The target is a DUF3297 family protein from a Betaproteobacteria bacterium: MTEPTEKPALPDHLSADPRSPHHHPAIFEHDIGIRLNDKERNDVEEYCISEGWVKVPVGNSRDRKGNPLTIKLKGKVEAYYR

The starting antibody Fv, with heavy (HC) and light (LC) chains each numbered sequentially: VH: QVQLVQSGAEVKKPGESVKVSCKASGYGSIGNRIHWVRQAPGQGLEWMGWIHLAAGYTQYNEKFKGRVTITADKSTSTAYMELSSLRSEDTAVYYCARGPGELNYWGQGTTVTVSS VL: DIQMTQSPSSLSASVGDRVTITCKASQNIYKNLAWYQQKPGKAPKLLISSASTLRSGVPSRFSGSGSGTDFTLTISSLQPEDFATYFCQQYYRSPSTFGQGTKVEIK

Predicted structure:
Amino acid sequence: MTEPTEKPALPDHLSADPRSPHHHPAIFEHDIGIRLNDKERNDVEEYCISEGWVKVPVGNSRDRKGNPLTIKLKGKVEAYYR
Amino acid sequence: QVQLVQSGAEVKKPGESVKVSCKASGYGSIGNRIHWVRQAPGQGLEWMGWIHLAAGYTQYNEKFKGRVTITADKSTSTAYMELSSLRSEDTAVYYCARGPGELNYWGQGTTVTVSS
Amino acid sequence: DIQMTQSPSSLSASVGDRVTITCKASQNIYKNLAWYQQKPGKAPKLLISSASTLRSGVPSRFSGSGSGTDFTLTISSLQPEDFATYFCQQYYRSPSTFGQGTKVEIK
């Protein structure tokens, strides 16, 4: 197994929630940029490129488990290392 | 490339408040919560809460019973932690740190000394 | 709150020894556990996330294992620079909590 000295490929689906099966800790050691419809976003909690959405918090609202309440915003999603 | 730079050491008396700043360079678009963690001399680490800098959303450790307030200034990429009604047991190094839950980046720490 | 209990509180070992530190959670945290190294006067440094994922740049002599409630950090061949205090952290539920630390001293 090679040393992980290079950045891993960014996945199609990524979640900041550590409990999600889409959470990939090796990626979060890096600084990641997200664009929706060619505009930078800095509030993304989860993205899926193939399905074309990001999840973003809705103010200070919380769900029943205490997590940020989020909404999906649809569009062209790009992820990149900064 | 990600750096967290904290304000300098503070000396306080019981009953006063302290506000520590944490300036983040390069905080990104996903998983970028700023956490506050303190460490009393010779002791372990105690999580205080976090803020989502873009949304202003916060989560607190209830142990501090509303004595802690975490805020942010998006225009300067700076988070703040204010601890009120200080007691001698609040003497600690206060760290800011970035990560979704696991803490990938840490500030240098700010020593707060509370003495009568 | 989820209590994290580390064992041992301190240990002394020689360069080249295999060192094992354990961390026990008071309830199931699945794999939401990190290990940190802290040297005197410095901030903690993340070594391992998700119980077993080694951070890039961390020497391969460090490894993590476990899930549920029982977790282990192993240093396969202790080096002089590994003299430090090690902490585990659960980030499964708020508030996030840390073990009390394990001080590793070189004989």
């Amino acid at each position: 197994m090679t040393e992980p000295t290079e950045k891993p490929a960014l996945p199609d689906h990524l979640s900041a929630d550590p409990r999600s099966p889409h959470h990939h800790p090796a990626i979060f050691e890096h600084d990641i940029g997200i664009r929706l419809n060619d505009k930078e976003r800095n509030d993304v909690e989860e993205y899926c490129i193939s399905e074309g959405w990001v999840k973003v918090p809705v103010g200070n609202s919380r769900d029943r488990k205490g997590n940020p309440l989020t909404i999906k915003l649809k569009g062209k999603v790009e992820a990149y290392y900064r | 490339q990600v750096q967290l730079v904290q304000s300098g050491a503070e000396v306080k008396k019981p009953g006063e408040s302290v506000k520590v700043s944490c300036k983040a360079s390069g905080y990104g678009s996903i998983g970028n919560r700023i956490h506050w963690v303190r460490q009393a001399p010779g002791q372990g680490l105690e999580w205080m809460g976090w803020i989502h800098l873009a949304a202003g959303y916060t989560q607190y450790n209830e142990k501090f019973k509303g004595r802690v307030t975490i805020t942010a200034d998006k225009s300067t990429s700076t988070a703040y932690m204010e601890l009120s009604s200080l007691r001698s047991e609040d003497t600690a190094v206060y760290y800011c740190a970035r990560g979704p839950g696991e803490l990938n980046y840490w500030g240098q720490g700010t020593t707060v000394t509370v003495s009568s | 709150d989820i209590q994290m209990t580390q064992s041992p509180s301190s240990l002394s070992a020689s360069v080249g020894d295999r060192v094992t530190i354990t961390c026990k959670a008071s309830q199931n945290i699945y794999k939401n556990l990190a290990w940190y190294q802290q040297k005197p006067g410095k901030a903690p440094k993340l070594l391992i996330s998700s119980a077993s994922t080694l951070r890039s740049g961390v020497p391969s002599r460090f490894s993590g294992s476990g899930s549920g409630t029982d977790f282990t950090l192993t240093i396969s061949s202790l080096q002089p620079e590994d003299f430090a205090t090690y902490f585990c952290q659960q980030y499964y539920r708020s508030p996030s909590t840390f073990g009390q630390g394990t001080k590793v001293e070189i004989k």

All structures and binding outcomes here are computer predictions, not measurements.

The first variant tries LC T53->P/Y91->M; binding to the target holds steady, per model. In CDR-L2, proline gives up the threonine's contact with target P25. In CDR-L3, methionine takes over the tyrosine's place against target P18, suggesting that a nonpolar chain can stand in for the ring. The starting design remains the current lead.

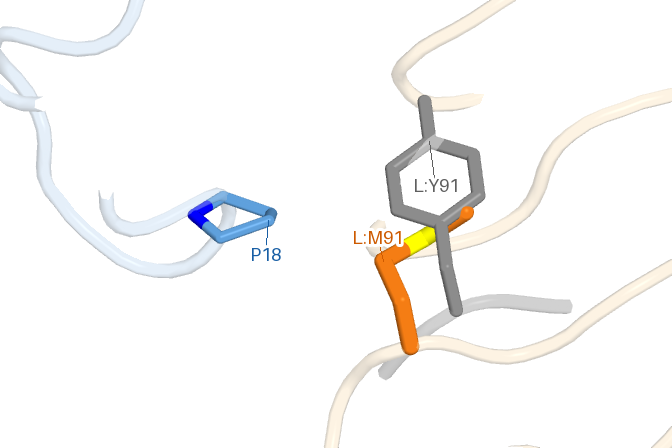
LC Y91->M beside target P18, with the old side chain gray, the new one orange and target residues blue. In every panel, a dashed line is a polar contact in that particular model; some don't hold up in repeat predictions, and the text doesn't count them.

Binding to the target after HC Q59->R/LC R55->A: sharply reduced, tentatively. HC Q59, in CDR-H2, only grazes target R62 and G66, while LC R55, in CDR-L2, rests against target E29. The variant cannot be placed reliably, so its contacts are unknown. Adding positive charge near target R62 and removing it near target E29 are both plausible costs. Neither change is kept.

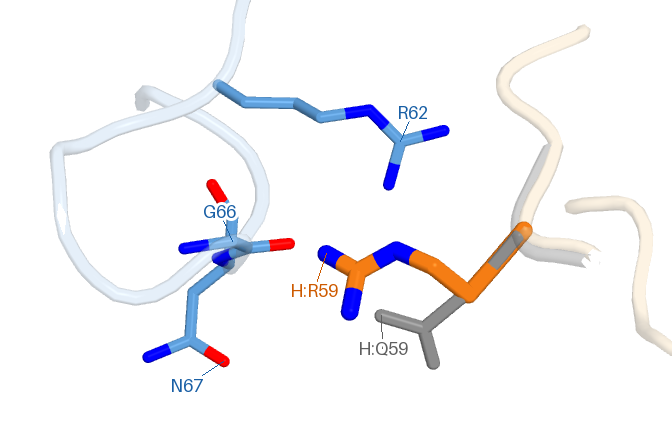
HC Q59->R, overlaid on the earlier design's pose, with target R62, G66 and N67.

As far as predicted binding goes, HC Y57->F/LC T53->Y is beneficial. In CDR-H2, phenylalanine loses the hydrogen bond to target R62 but still lies against target N60, R62 and P68, so the hydroxyl appears dispensable. LC Y53 reaches beyond target P25 to A26 and E29, hydrogen bonding to the glutamate. Broader coverage of this helix may explain the gain, though the changes are not tested separately. Both enter the current lead.

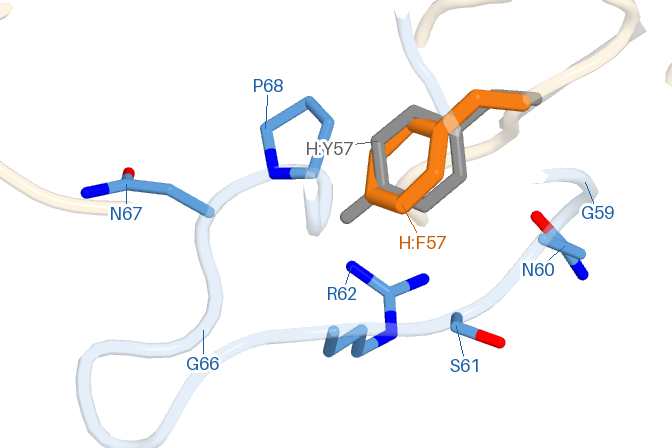
HC Y57->F with the target's G59 to R62 and G66 to P68.

The model suggests that HC A54->W/LC S49->Y leaves affinity for the target far lower than before. In CDR-H2, tryptophan meets the same target residues as alanine, N42 and D43, so its bulk finds no new partner. Framework LC S49 only brushes target P25, whereas tyrosine there engages target P25, A26 and E29. Meanwhile, LC Y53 loses its contacts with P25 and A26 and its bond to E29. The tyrosines may compete for one patch, and the tryptophan may be crowded. Both changes are dropped.

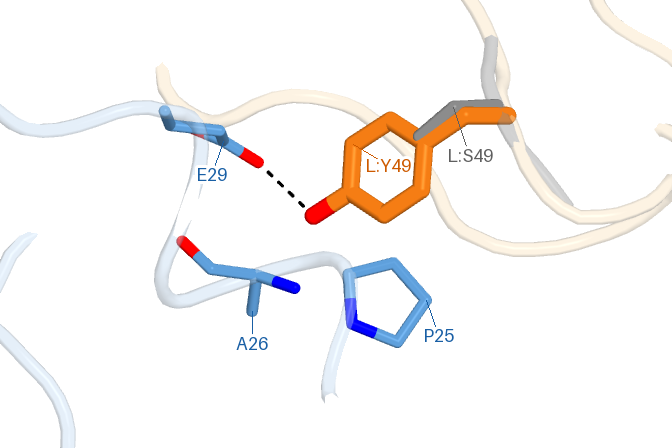
LC S49->Y with target P25, A26 and E29.

With HC G28->T applied, binding to the target is presumably maintained. This CDR-H1 glycine makes a backbone hydrogen bond to target R82. Threonine instead leans on target D31 and bonds to the backbone of target I32, while HC H52 loses packing against target E45. The exchange seems to come out even, and the current lead stays.

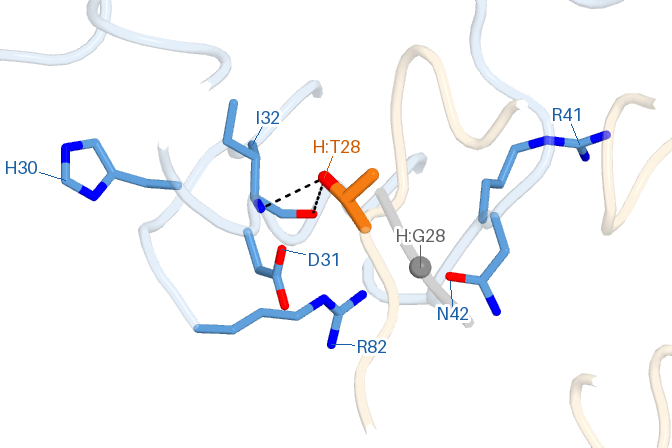
HC G28->T among target H30, D31, I32, R41, N42 and R82.

Next comes LC N32->V/S94->Y; binding to the target rises, per model. In CDR-L1, valine has less contact with target P18 than asparagine does. In CDR-L3, the serine has no lasting partner, but tyrosine reaches target G66. A glycine leaves backbone exposed for a ring to cover, which may account for the gain, although valine could also contribute. The pair is carried forward.

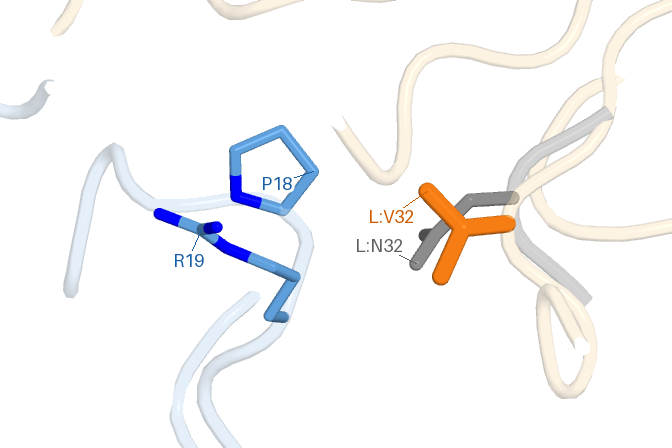
LC N32->V next to target P18 and R19.

Binding to the target after HC G56->A/LC Y92->K: unchanged, tentatively. In CDR-H2, glycine and alanine both sit at the fringe of the target loop around N60. In CDR-L3, lysine preserves the tyrosine's packing and backbone hydrogen bond with target R19. A backbone bond needs no particular side chain, which may explain why even a like charge is tolerated. Neither change is adopted.

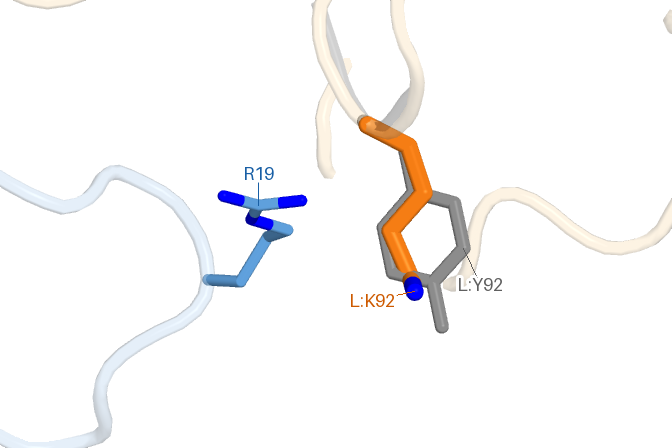
LC Y92->K alongside target R19.

In the prediction, HC G28->V/G31->K is detrimental to binding. Valine, like the glycine it replaces, hardly engages target D31 or R82. Lysine, also in CDR-H1, turns a glancing contact with target F28 into packing and a bond to its backbone. However, CDR-H3 loses the contact of HC P100 with target A16 and the bond of HC E102 to target H23. The long side chain may be disturbing its neighbors, and the variant is set aside.

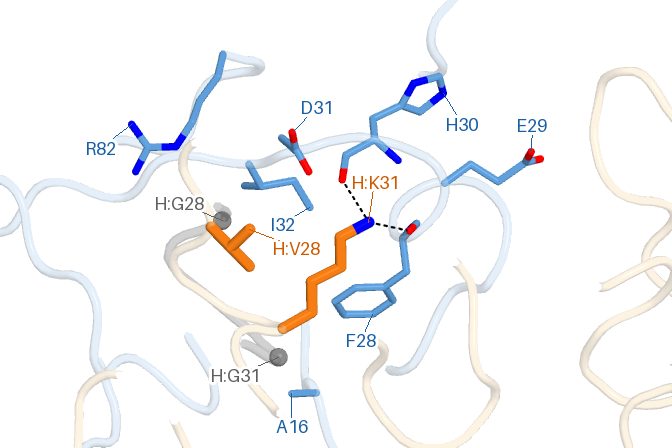
HC G31->K and G28->V with target A16, F28 to I32, and R82.

The model suggests that LC V32->I/Y53->D leaves affinity for the target about where it was. The longer isoleucine settles against target P18 and R19. Aspartate surrenders nearly all the tyrosine's contact with the target helix, and LC R55 loses a salt bridge to target E29. Either the isoleucine compensates or LC Y53 matters less than its contacts imply. The current lead is retained.

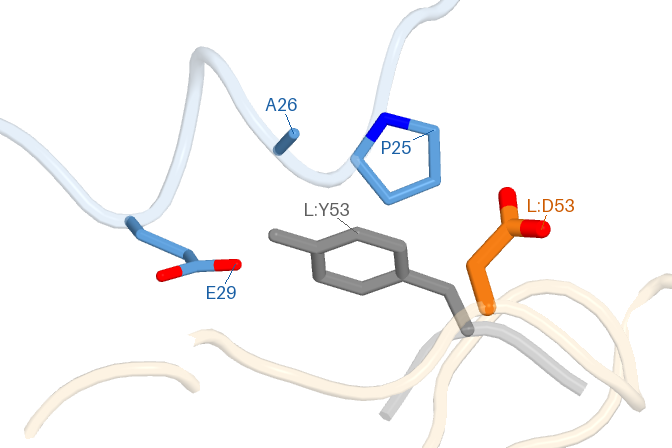
LC Y53->D facing target P25, A26 and E29.

With HC R33->Y applied, binding to the target is presumably maintained. This CDR-H1 arginine forms a salt bridge with target E45, and tyrosine substitutes a hydrogen bond. The glutamate seems content with a neutral donor, but the change offers no advantage and is not kept.

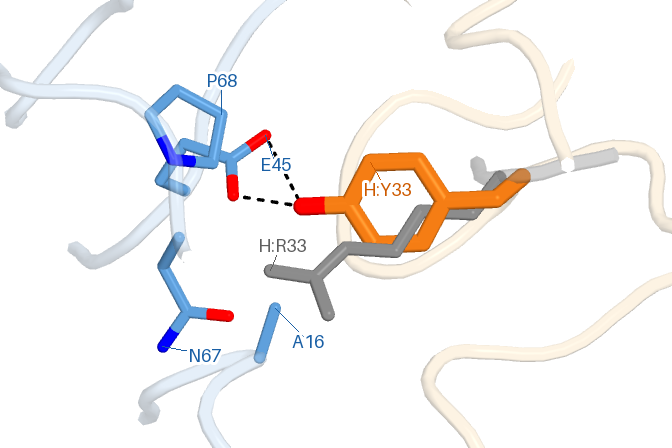
HC R33->Y with target A16, E45, N67 and P68.

The next variant tries HC I30->T/E102->I; binding to the target drops steeply, per model. HC I30, in CDR-H1, nestles among the target's hydrophobic L14, F28, I32, I34 and V44 and also touches its E45 and E46. The smaller, polar threonine retains only F28 and V44. In CDR-H3, isoleucine cannot replace the glutamate's hydrogen bond to target H23. An underfilled pocket is a likely cause, though the lost bond may share the blame. Both changes are discarded.

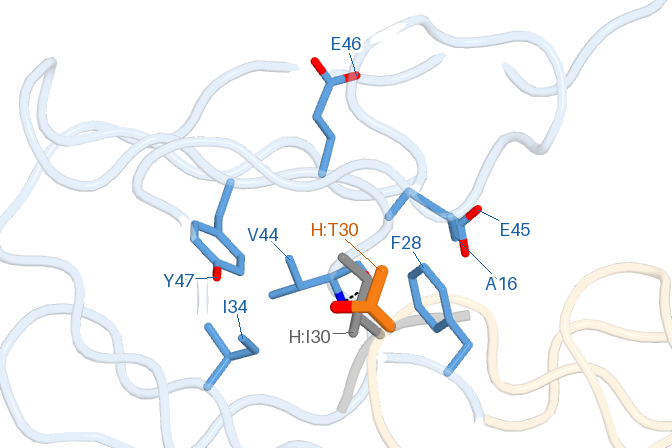
HC I30->T with target A16, F28, I34 and V44 to Y47.

Binding to the target after LC Y53->R/Y91->D: reduced, tentatively. Arginine keeps contact with target A26 and forms a salt bridge to target E29, but it leaves target P25, and LC R55 loses its own bridge to E29. Aspartate largely lets go of target P18. Since methionine is tolerated at LC 91, a short, charged group may be a poor match for this proline. The current lead stands.

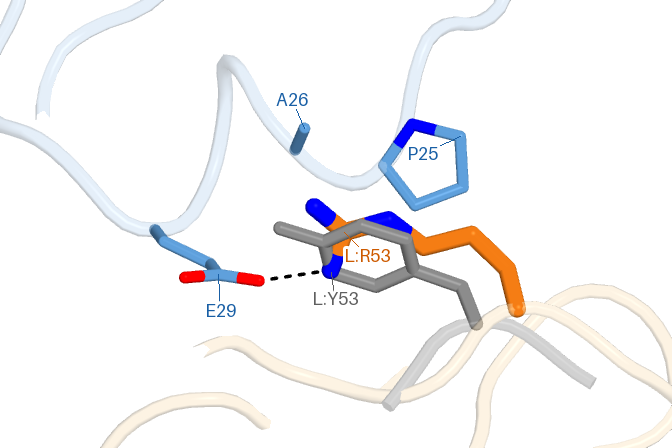
LC Y53->R near target P25, A26 and E29.

As far as predicted binding goes, HC G28->T, now made on the lead carrying LC V32 and Y94, is beneficial. Here the glycine only skims target D31, I32 and R82. Threonine again rests on D31 and bonds to the I32 backbone. This time glycine has no bond to target R82 to give up, which may explain why a previously neutral change helps. It joins the current lead.

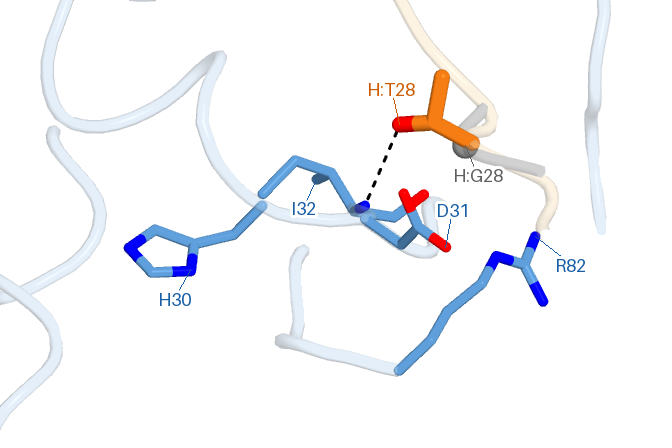
HC G28->T with target H30, D31, I32 and R82.

The model suggests that HC A54->N leaves affinity for the target essentially where it was. Asparagine stays against target N42, loses the alanine's contact with target D43 and adds no hydrogen bond. A modestly larger side chain apparently fits without benefit, so alanine stays.

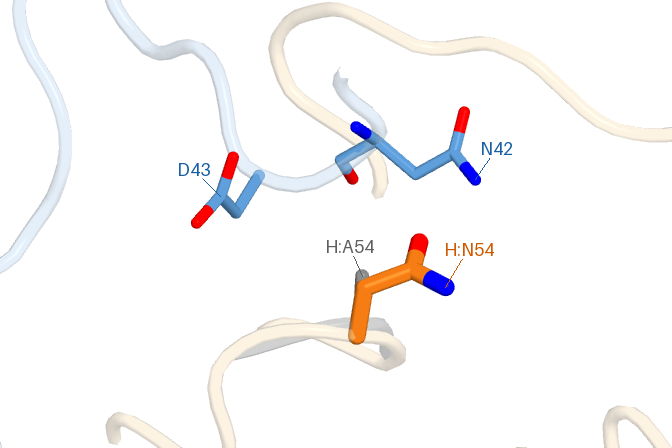
HC A54->N beside target N42 and D43.

With HC E102->Q applied, binding to the target is presumably preserved. Glutamine hydrogen bonds to target H23 as glutamate does, suggesting that the negative charge is unnecessary. The change is not carried forward.

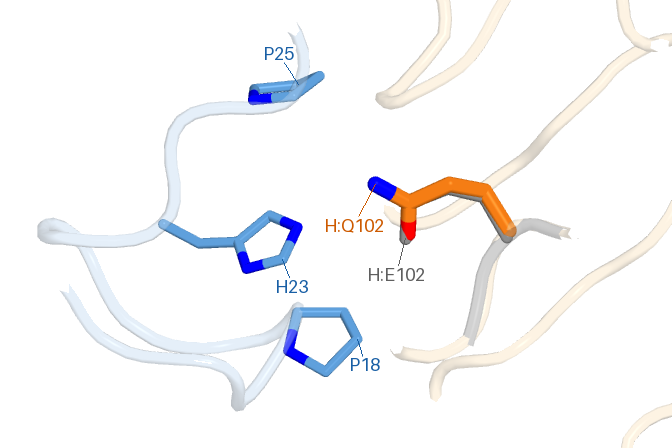
HC E102->Q with target P18, H23 and P25.

The best design overall carries HC G28->T/Y57->F and LC N32->V/T53->Y/S94->Y, and is predicted to bind far better than the start, with a confidently modelled interface: VH: QVQLVQSGAEVKKPGESVKVSCKASGYTSIGNRIHWVRQAPGQGLEWMGWIHLAAGFTQYNEKFKGRVTITADKSTSTAYMELSSLRSEDTAVYYCARGPGELNYWGQGTTVTVSS VL: DIQMTQSPSSLSASVGDRVTITCKASQNIYKVLAWYQQKPGKAPKLLISSASYLRSGVPSRFSGSGSGTDFTLTISSLQPEDFATYFCQQYYRYPSTFGQGTKVEIK

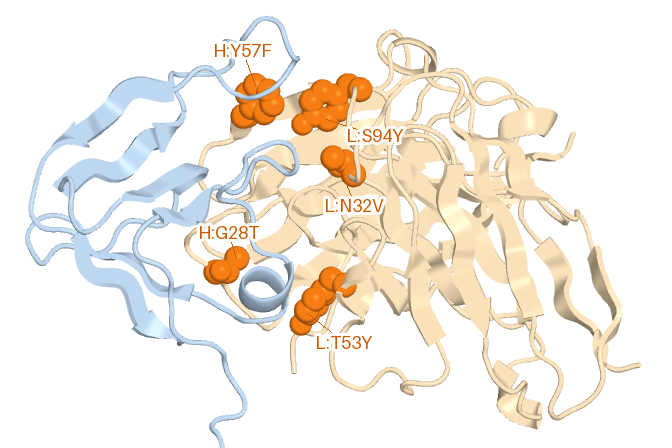
The final complex, with the target pale blue, the binder pale orange and side chains that differ from the start as orange spheres.

The predictions favor a binder anchored by CDR-H1. A sizable hydrophobic side chain at HC 30 fills the pocket around target F28, I32 and V44, HC S29 pairs with the target backbone, and threonine at HC 28 adds a hydrogen bond.

Around this core, the target's acids meet donors or positive charges: HC R98 for D31, HC R33 and H52 for E45, and LC Y53, R55 and S56 for E29. Target H23 takes a hydrogen-bonding partner at HC 102, charged or not. Aromatic rings at HC 57 and LC 94 cover the target loop from N60 to P68, and tyrosine or methionine at LC 91 suits target P18.

The features to avoid are less certain, because each comes from a paired change. The predictions lean against a small polar residue at HC 30, bulk at HC 31 or 54, a competing tyrosine at LC 49, aspartate at LC 91, arginine at HC 59, and stripping the polar groups from LC 55 or HC 102.